# Reading a nanobody interface on phage tail assembly chaperone G

The surface our nanobody covers is largely helical, with polar side chains set among hydrophobic ones. It belongs to phage tail assembly chaperone G from Liquorilactobacillus, possibly a single domain of the protein.

Target sequence: MAYEIELDVGGEKKKFVRNEPPMLREMTKALIVQQQQLKMYSKNDGPNEDDFNKNEKNLANFAVSFWKNQFKADQFITGCDKNNMDILNSAIADSLGGGNEDSPKKSQPKTSTKQ

Starting nanobody: EVQLQASGGGFVQPGGSLRLSCAASGYDISKGIMGWFRQAPGKEREFVSAIGAGRGGPTYYADSVKGRFTISRDNSKNTVYLQMNSLRAEDTATYYCAPIWPFGFSPDYDYLEYWGQGTQVTVSS

Predicted starting complex, target first:
Amino acid sequence: MAYEIELDVGGEKKKFVRNEPPMLREMTKALIVQQQQLKMYSKNDGPNEDDFNKNEKNLANFAVSFWKNQFKADQFITGCDKNNMDILNSAIADSLGGGNEDSPKKSQPKTSTKQ
Amino acid sequence: EVQLQASGGGFVQPGGSLRLSCAASGYDISKGIMGWFRQAPGKEREFVSAIGAGRGGPTYYADSVKGRFTISRDNSKNTVYLQMNSLRAEDTATYYCAPIWPFGFSPDYDYLEYWGQGTQVTVSS
């Protein structure tokens, strides 16, 4: 599976590719991204500025590792736009469990009465 | 365009159960975190539950609903569910589902524009 990201580096669009499945390091960094995101959005008042800054840092750390240091964190932060949202989601999701499979059908009663 | 439609609300007695559904279009729910939120009249919208990306994605619950509510996802139907058991009067609210995007690209709440209309849950007391 190939993961391609396109960054604006110095005014020039550059493509970076990962062809390998994620490894333990990527899994760890993806967990950090997801857990911070769950924490920040679980607040009743929603995320604050510090939460968004942490999220940006965690995303950059993940991306640098996932794309094998082909770019630095600052290049990711300044050059990444919303067109990369799907590939970033896919990279993180694949790092977290290696699949899109929540069981297509959980064998359970229609009305779970177990409390 | 991302669209989310929550459904399954209704009137229920205390101790009863409801199952909410959130059908998404224009967005693949398997690739990100999905959350349930609720808002009672005169109160701020509050977090209820979330399910993380990836297979067997981890689940989170607000303390007030732990042990009573269960979030789940059916990727083949692009739908998230909230099973609500042992309902209480304080669970009365409009319930919303929303994706939690990986982007910190907007520090305001523009991403919350995808909340949809929500579904009303009323626990009579």
């Amino acid at each position: 599976m190939a993961y391609e990201i396109e960054l604006d580096v110095g005014g020039e669009k550059k493509k970076f590719v990962r062809n390998e499945p994620p490894m333990l390091r990527e899994m760890t960094k993806a967990l950090i991204v997801q857990q911070q995101q769950l924490k920040m959005y679980s607040k009743n008042d929603g995320p604050n500025e510090d939460d968004f800054n942490k999220n940006e840092k965690n995303l950059a750390n993940f991306a640098v590792s996932f794309w094998k240091n082909q770019f630095k964190a600052d290049q990711f932060i300044t050059g990444c736009d919303k067109n990369n949202m799907d590939i970033l989601n896919s990279a993180i999701a694949d790092s977290l469990g290696g699949g899109n499979e929540d069981s297509p059908k959980k064998s359970q009663p229609k009305t779970s009465t177990k409390q | 365009e991302v669209q989310l439609q929550a459904s399954g609300g209704g009137f229920v007695q205390p101790g009863g159960s409801l199952r909410l559904s959130c059908a998404a279009s224009g967005y693949d729910i398997s690739k990100g975190i999905m959350g349930w939120f609720r808002q009672a009249p005169g109160k701020e919208r509050e977090f209820v539950s979330a399910i993380g990306a990836g297979r067997g994605g981890p689940t989170y619950y607000a303390d007030s609903v732990k042990g009573r509510f269960t979030i789940s996802r059916d990727n083949s139907k692009n739908t998230v569910y909230l099973q609500m058991n042992s309902l209480r009067a304080e669970d009365t609210a409009t319930y919303y589902c929303a994706p939690i995007w990986p982007f910190g690209f907007s520090p305001d709440y523009d991403y919350l524009e995808y909340w949809g209309q929500g579904t009303q849950v009323t626990v009579s007391s």

All structures and binding changes here are computed, and none is measured in the lab. Numbering is sequential along each chain and follows no antibody scheme.

At the start, the binder's CDR3 loop lies against target Tyr41, Lys82, Met85 and Asn89, while CDR1 and CDR2 reach target Gln34. Each design edits the binder and is compared with the reference, the best design so far. Edits are carried forward only when a design becomes the reference.

## Proline 58 to lysine, proline 107 to glycine

As a result of these edits, predicted affinity is neither gained nor lost, and the reference stands. In CDR2, Pro58 rests against target Gln34, whereas lysine finds no lasting partner. CDR3 position 107 only grazes target Phe52 either way. Neither proline seems essential.

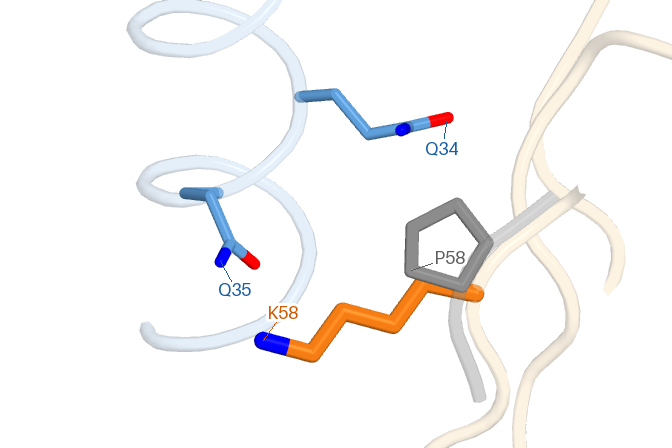
Proline 58 to lysine near target Gln34 and Gln35, with the old side chain gray, the new one orange and the target blue. The close-ups each come from a single predicted structure, whose polar contacts are dashed; the description keeps to bonds found in a majority of the models.

## Proline 102 to tyrosine, glycine 104 to threonine

The effect of these CDR3 edits on predicted binding is positive, giving a new reference. Pro102 touches target Asn89 and makes backbone hydrogen bonds to Gln37 and Asn55. In a shifted pose, Tyr102 hydrogen-bonds to target Gln34, lies against Ile92 and Leu96, and bonds through its backbone to Gln37 and Asn89. A ring with a polar tip plausibly suits this mixed patch. Position 104 stays marginal, though the edits are not tested separately.

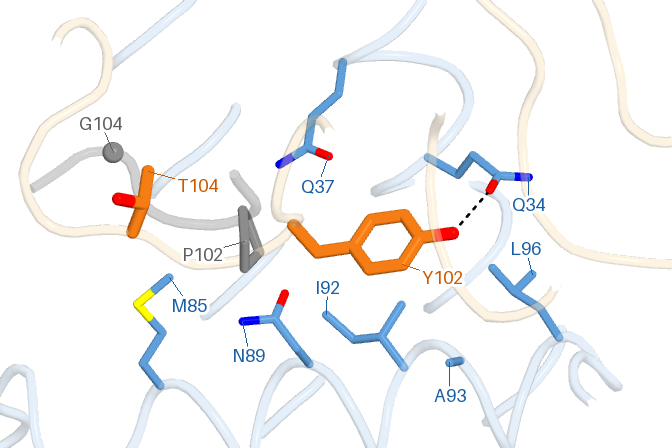
Proline 102 to tyrosine and glycine 104 to threonine, with target Gln34, Met85, Ile92 and Leu96.

## Lysine 31 to arginine, threonine 104 to aspartate

The computed verdict on this pair is strongly stabilizing, and it becomes the reference. In CDR1, Lys31 lies against target Gly98 and Gly99. Arginine, whose broad charged end can serve several partners, forms a salt bridge with target Asp94, hydrogen-bonds to the Gly98 backbone and touches Ala93. Asp104 merely brushes target Met85, as threonine does, so arginine is the likelier contributor.

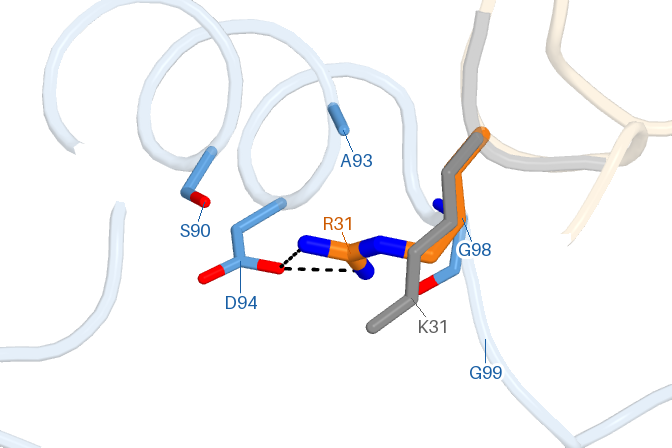
Lysine 31 to arginine beside target Ala93, Asp94 and Gly98.

## Isoleucine 33 to glutamate, tyrosine 102 to leucine

This design is predicted to bind far worse and is dropped. The pose moves, and Leu102 touches only target Leu88, giving up the tyrosine's hydrogen bonds and packing. In CDR1, Glu33 keeps isoleucine's contacts with target Gln34 and Leu38, but placing a charge against leucine may add to the cost.

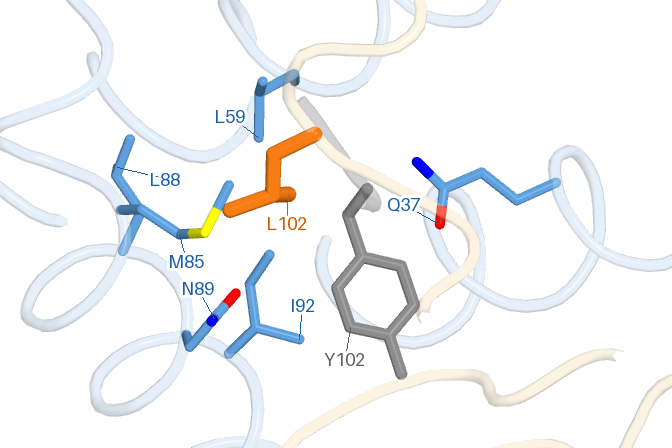
Tyrosine 102 to leucine near target Leu88 and Asn89, with the old binder laid onto the new pose.

## Proline 107 to alanine, tyrosine 109 to histidine

These CDR3 edits leave the modelled complex about as stable as before, so the reference stays. Position 107 has no persistent contact in either form. Tyr109 leans on target Tyr41 and His109 on target Phe52, perhaps an even trade of aromatic partners.

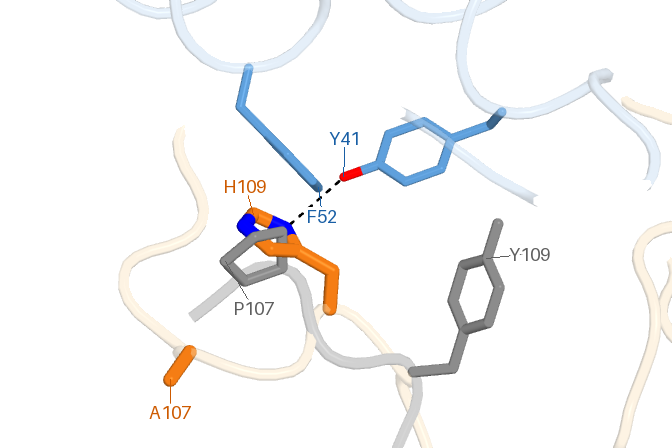
Tyrosine 109 to histidine and proline 107 to alanine, with target Tyr41 and Phe52.

## Serine 30 to glycine, phenylalanine 103 to lysine

One would expect this design to bind far more weakly than the reference. CDR3's Phe103 sits among target Leu59, Phe62, Phe76, Leu88 and Ile92. Lysine holds none of them and the pose shifts, probably because burying a charge in that hydrophobic pocket is costly. CDR1 position 30 loses only a faint touch on target Gly98 and Gly99.

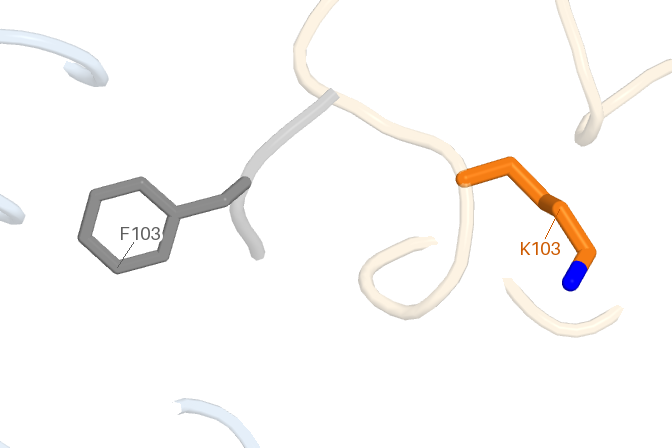
Phenylalanine 103 to lysine, with the old binder laid onto the new pose and no target residue close enough to draw.

## Alanine 50 to methionine, isoleucine 100 to tyrosine

With these edits, predicted affinity is gained, and the design becomes the reference. In CDR2, Ala50 hardly reaches target Leu38, while the longer methionine packs against both Leu38 and Tyr41. CDR3's Tyr100 keeps isoleucine's contact with target Tyr41. Fuller coverage of this hydrophobic patch may explain the gain, and either edit could contribute. Binder Phe103 now also meets target Cys80 and Met85.

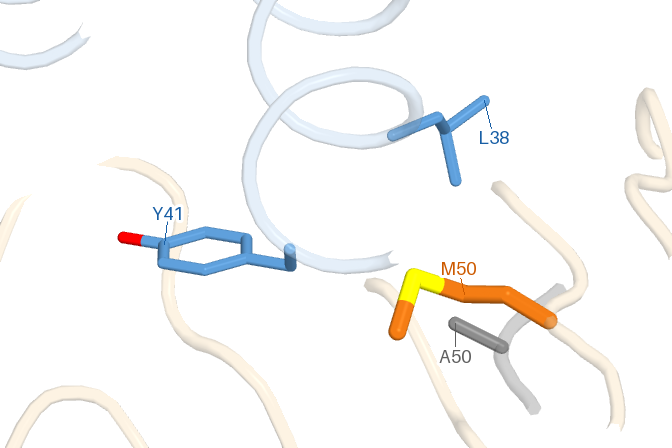
Alanine 50 to methionine against target Leu38 and Tyr41.

## Glycine 52 to threonine, phenylalanine 103 to tyrosine

The modelled effect on binding is strongly negative. Thr52 in CDR2 turns glycine's glancing contact into packing on target Gln34 and Leu38 and a hydrogen bond to Gln34, but binder Ala53 loses its own bond to that glutamine. Tyr103 keeps most of phenylalanine's contacts, losing target Leu59. Its hydroxyl may fit the hydrophobic pocket poorly, although these modest changes do not fully explain the drop.

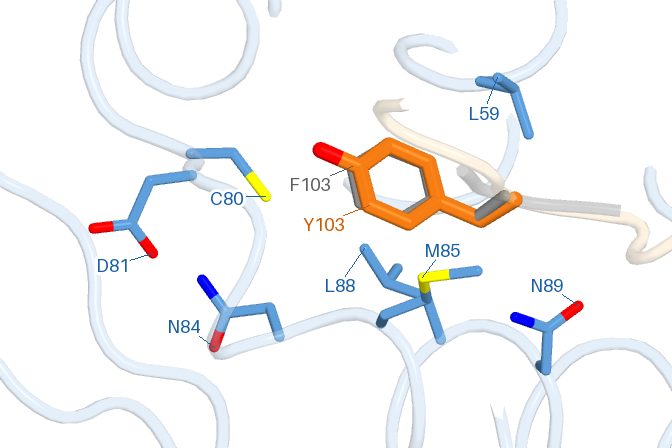
Phenylalanine 103 to tyrosine among target Leu59, Cys80, Met85 and Leu88.

## Glycine 26 to leucine, tyrosine 102 to phenylalanine

The prediction for this pair is destabilizing. Phe102 keeps the ring's packing and the backbone bonds but, lacking a hydroxyl, cannot hydrogen-bond to target Gln34. Binder Arg73 also loses a salt bridge to target Glu101. CDR1 position 26 stays off the interface, though leucine could alter the loop's shape.

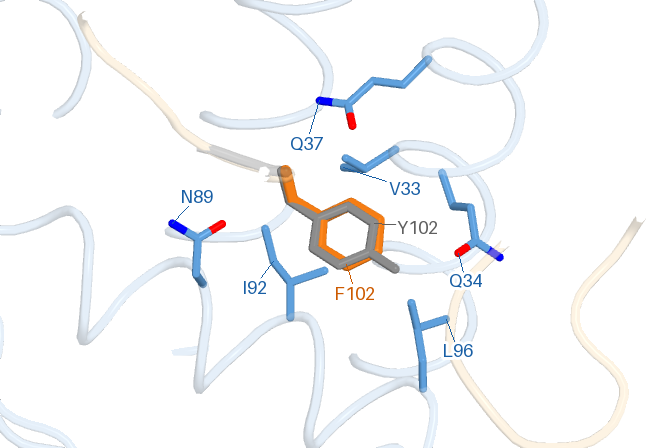
Tyrosine 102 to phenylalanine beside target Gln34, Ile92 and Leu96.

## Tryptophan 101 to leucine, aspartate 104 to lysine

This design is set aside, with much weaker predicted binding. In CDR3, Trp101 spans target Met85 and Asn89, while the smaller leucine reaches only Met85. Lys104 trades aspartate's contact with target Met85 for a hydrogen bond to Tyr41. That bond apparently cannot offset the lost packing, though the charge reversal may itself hurt.

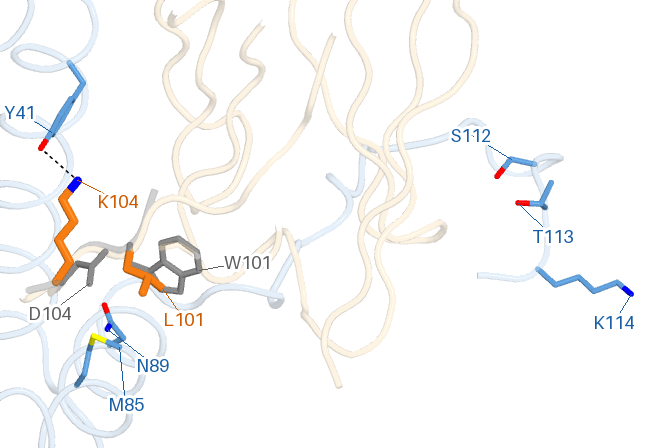
Tryptophan 101 to leucine and aspartate 104 to lysine, with target Tyr41, Met85 and Asn89.

## Tyrosine 102 to asparagine, phenylalanine 103 to leucine

These edits greatly destabilize the modelled complex. In a changed pose, Asn102 touches only target Gln37, and Leu103 only target Met85. Both positions lose their backbone hydrogen bonds, suggesting that the rings help hold the loop where those bonds can form.

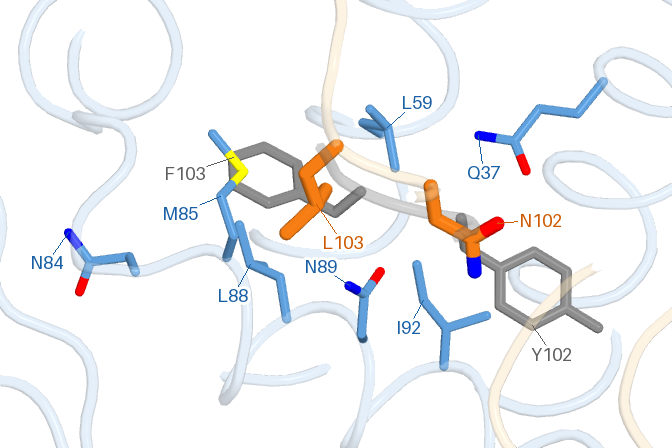
Tyrosine 102 to asparagine and phenylalanine 103 to leucine, near target Gln37, Met85 and Leu88.

## Isoleucine 33 to phenylalanine, tryptophan 101 to glutamate

We would expect much looser binding from this design than from the reference. The binder repositions, and position 33 leaves target Leu38 for Gln37 and Tyr41. Glu101 of the binder only skims target Met85 and Asn89, presumably a poor substitute for tryptophan's broad face.

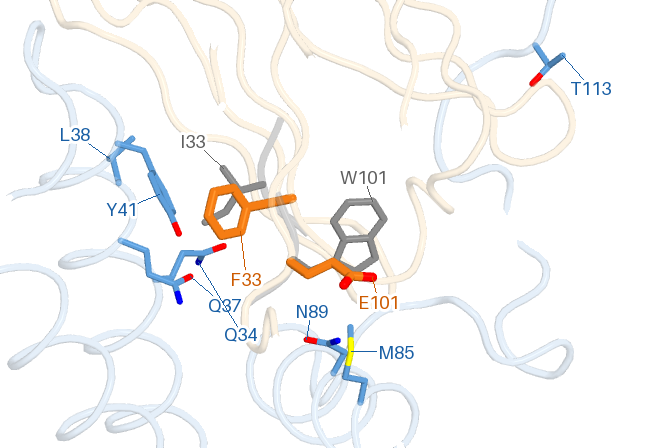
Tryptophan 101 to glutamate and isoleucine 33 to phenylalanine, with target Leu38, Tyr41, Met85 and Asn89.

## Alanine 53 to proline, phenylalanine 103 to tyrosine

As a result of these edits, much predicted affinity is lost. No reliable pose emerges, so new contacts cannot explain the result. In the reference, CDR2's Ala53 makes a backbone hydrogen bond to target Gln34, which proline, lacking an amide hydrogen, might disrupt. Tyr103 again accompanies a large loss.

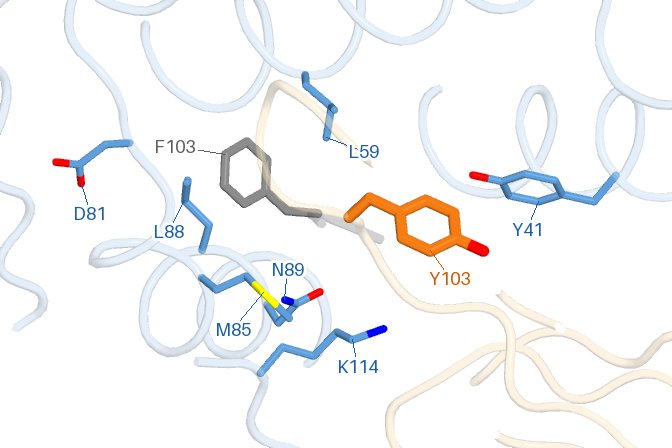
Phenylalanine 103 to tyrosine near target Leu59, Met85 and Leu88, with the variant laid onto the reference pose.

## Tyrosine 102 to phenylalanine, tyrosine 109 to proline

The computed effect of this pair is sharply negative. Phe102 again forfeits the hydrogen bond to target Gln34. Tyr109 lies against target Tyr41 and Phe52, whereas proline scarcely reaches Phe52. The drop exceeds that of the earlier Phe102 design, hinting that proline costs packing or distorts CDR3.

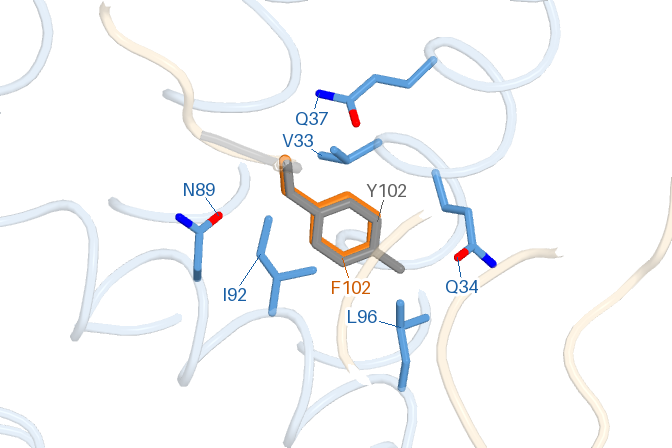
Tyrosine 102 to phenylalanine, with target Gln34, Gln37, Ile92 and Leu96.

## Isoleucine 33 to threonine, phenylalanine 103 to asparagine

The modelled verdict is severely destabilizing, with no trustworthy pose to inspect. In the reference, Ile33 covers target Leu38 and Phe103 fills the hydrophobic pocket. Smaller, polar side chains probably serve both sites poorly.

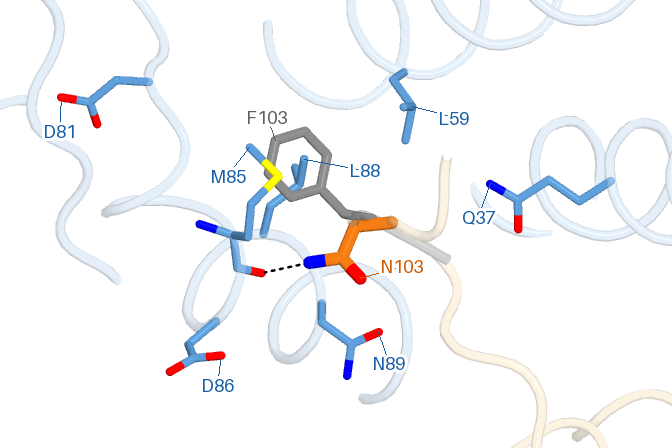
Phenylalanine 103 to asparagine near target Leu59, Met85 and Leu88.

## Tyrosine 102 to arginine, tyrosine 109 to leucine

This design is predicted to bind far worse, and the reference is kept. The pose shifts and Arg102 retains none of tyrosine's contacts, perhaps because its charge is unwelcome beside target Ile92 and Leu96. Position 109 leaves target Tyr41 and Phe52 for Pro47.

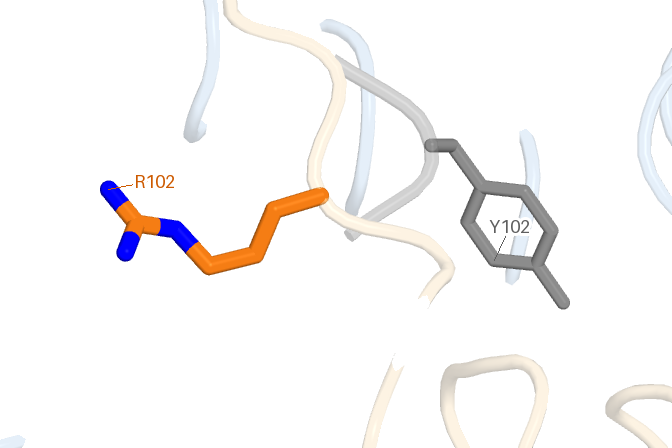
Tyrosine 102 to arginine, with the old binder laid onto the new pose and no target residue within drawing range.

## What the target wants

The best design carries Arg31, Met50, Tyr100, Tyr102 and Asp104. Its modelled interface is confident, and it is predicted to bind far better than the start.

Final nanobody: EVQLQASGGGFVQPGGSLRLSCAASGYDISRGIMGWFRQAPGKEREFVSMIGAGRGGPTYYADSVKGRFTISRDNSKNTVYLQMNSLRAEDTATYYCAPYWYFDFSPDYDYLEYWGQGTQVTVSS

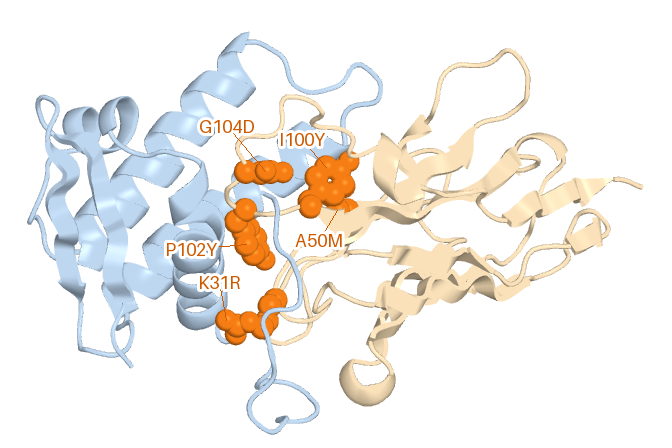
The final complex, with the target pale blue, the binder pale orange and the changed side chains as orange spheres.

Because the edits come in pairs, each single-position preference is an inference. The predictions favor an aromatic core in CDR3. Tryptophan at 101 covers target Met85 and Asn89. Tyrosine at 102 offers a ring to target Ile92 and Leu96 and a hydroxyl to Gln34. Phenylalanine at 103 fills the pocket of target Leu59, Cys80, Met85 and Leu88.

Around this core, they favor arginine at 31 for target Asp94, and hydrophobic coverage of target Leu38 and Tyr41 by the binder's Ile33, Met50 and Tyr100. Binder positions 58 and 107 appear tolerant, and 109 seems to prefer an aromatic ring.

The predictions argue against shrinking or charging binder positions 101 to 103, and against proline at 53 or 109. Even a hydroxyl appears to matter: they favor keeping it at 102 and leaving it off at 103.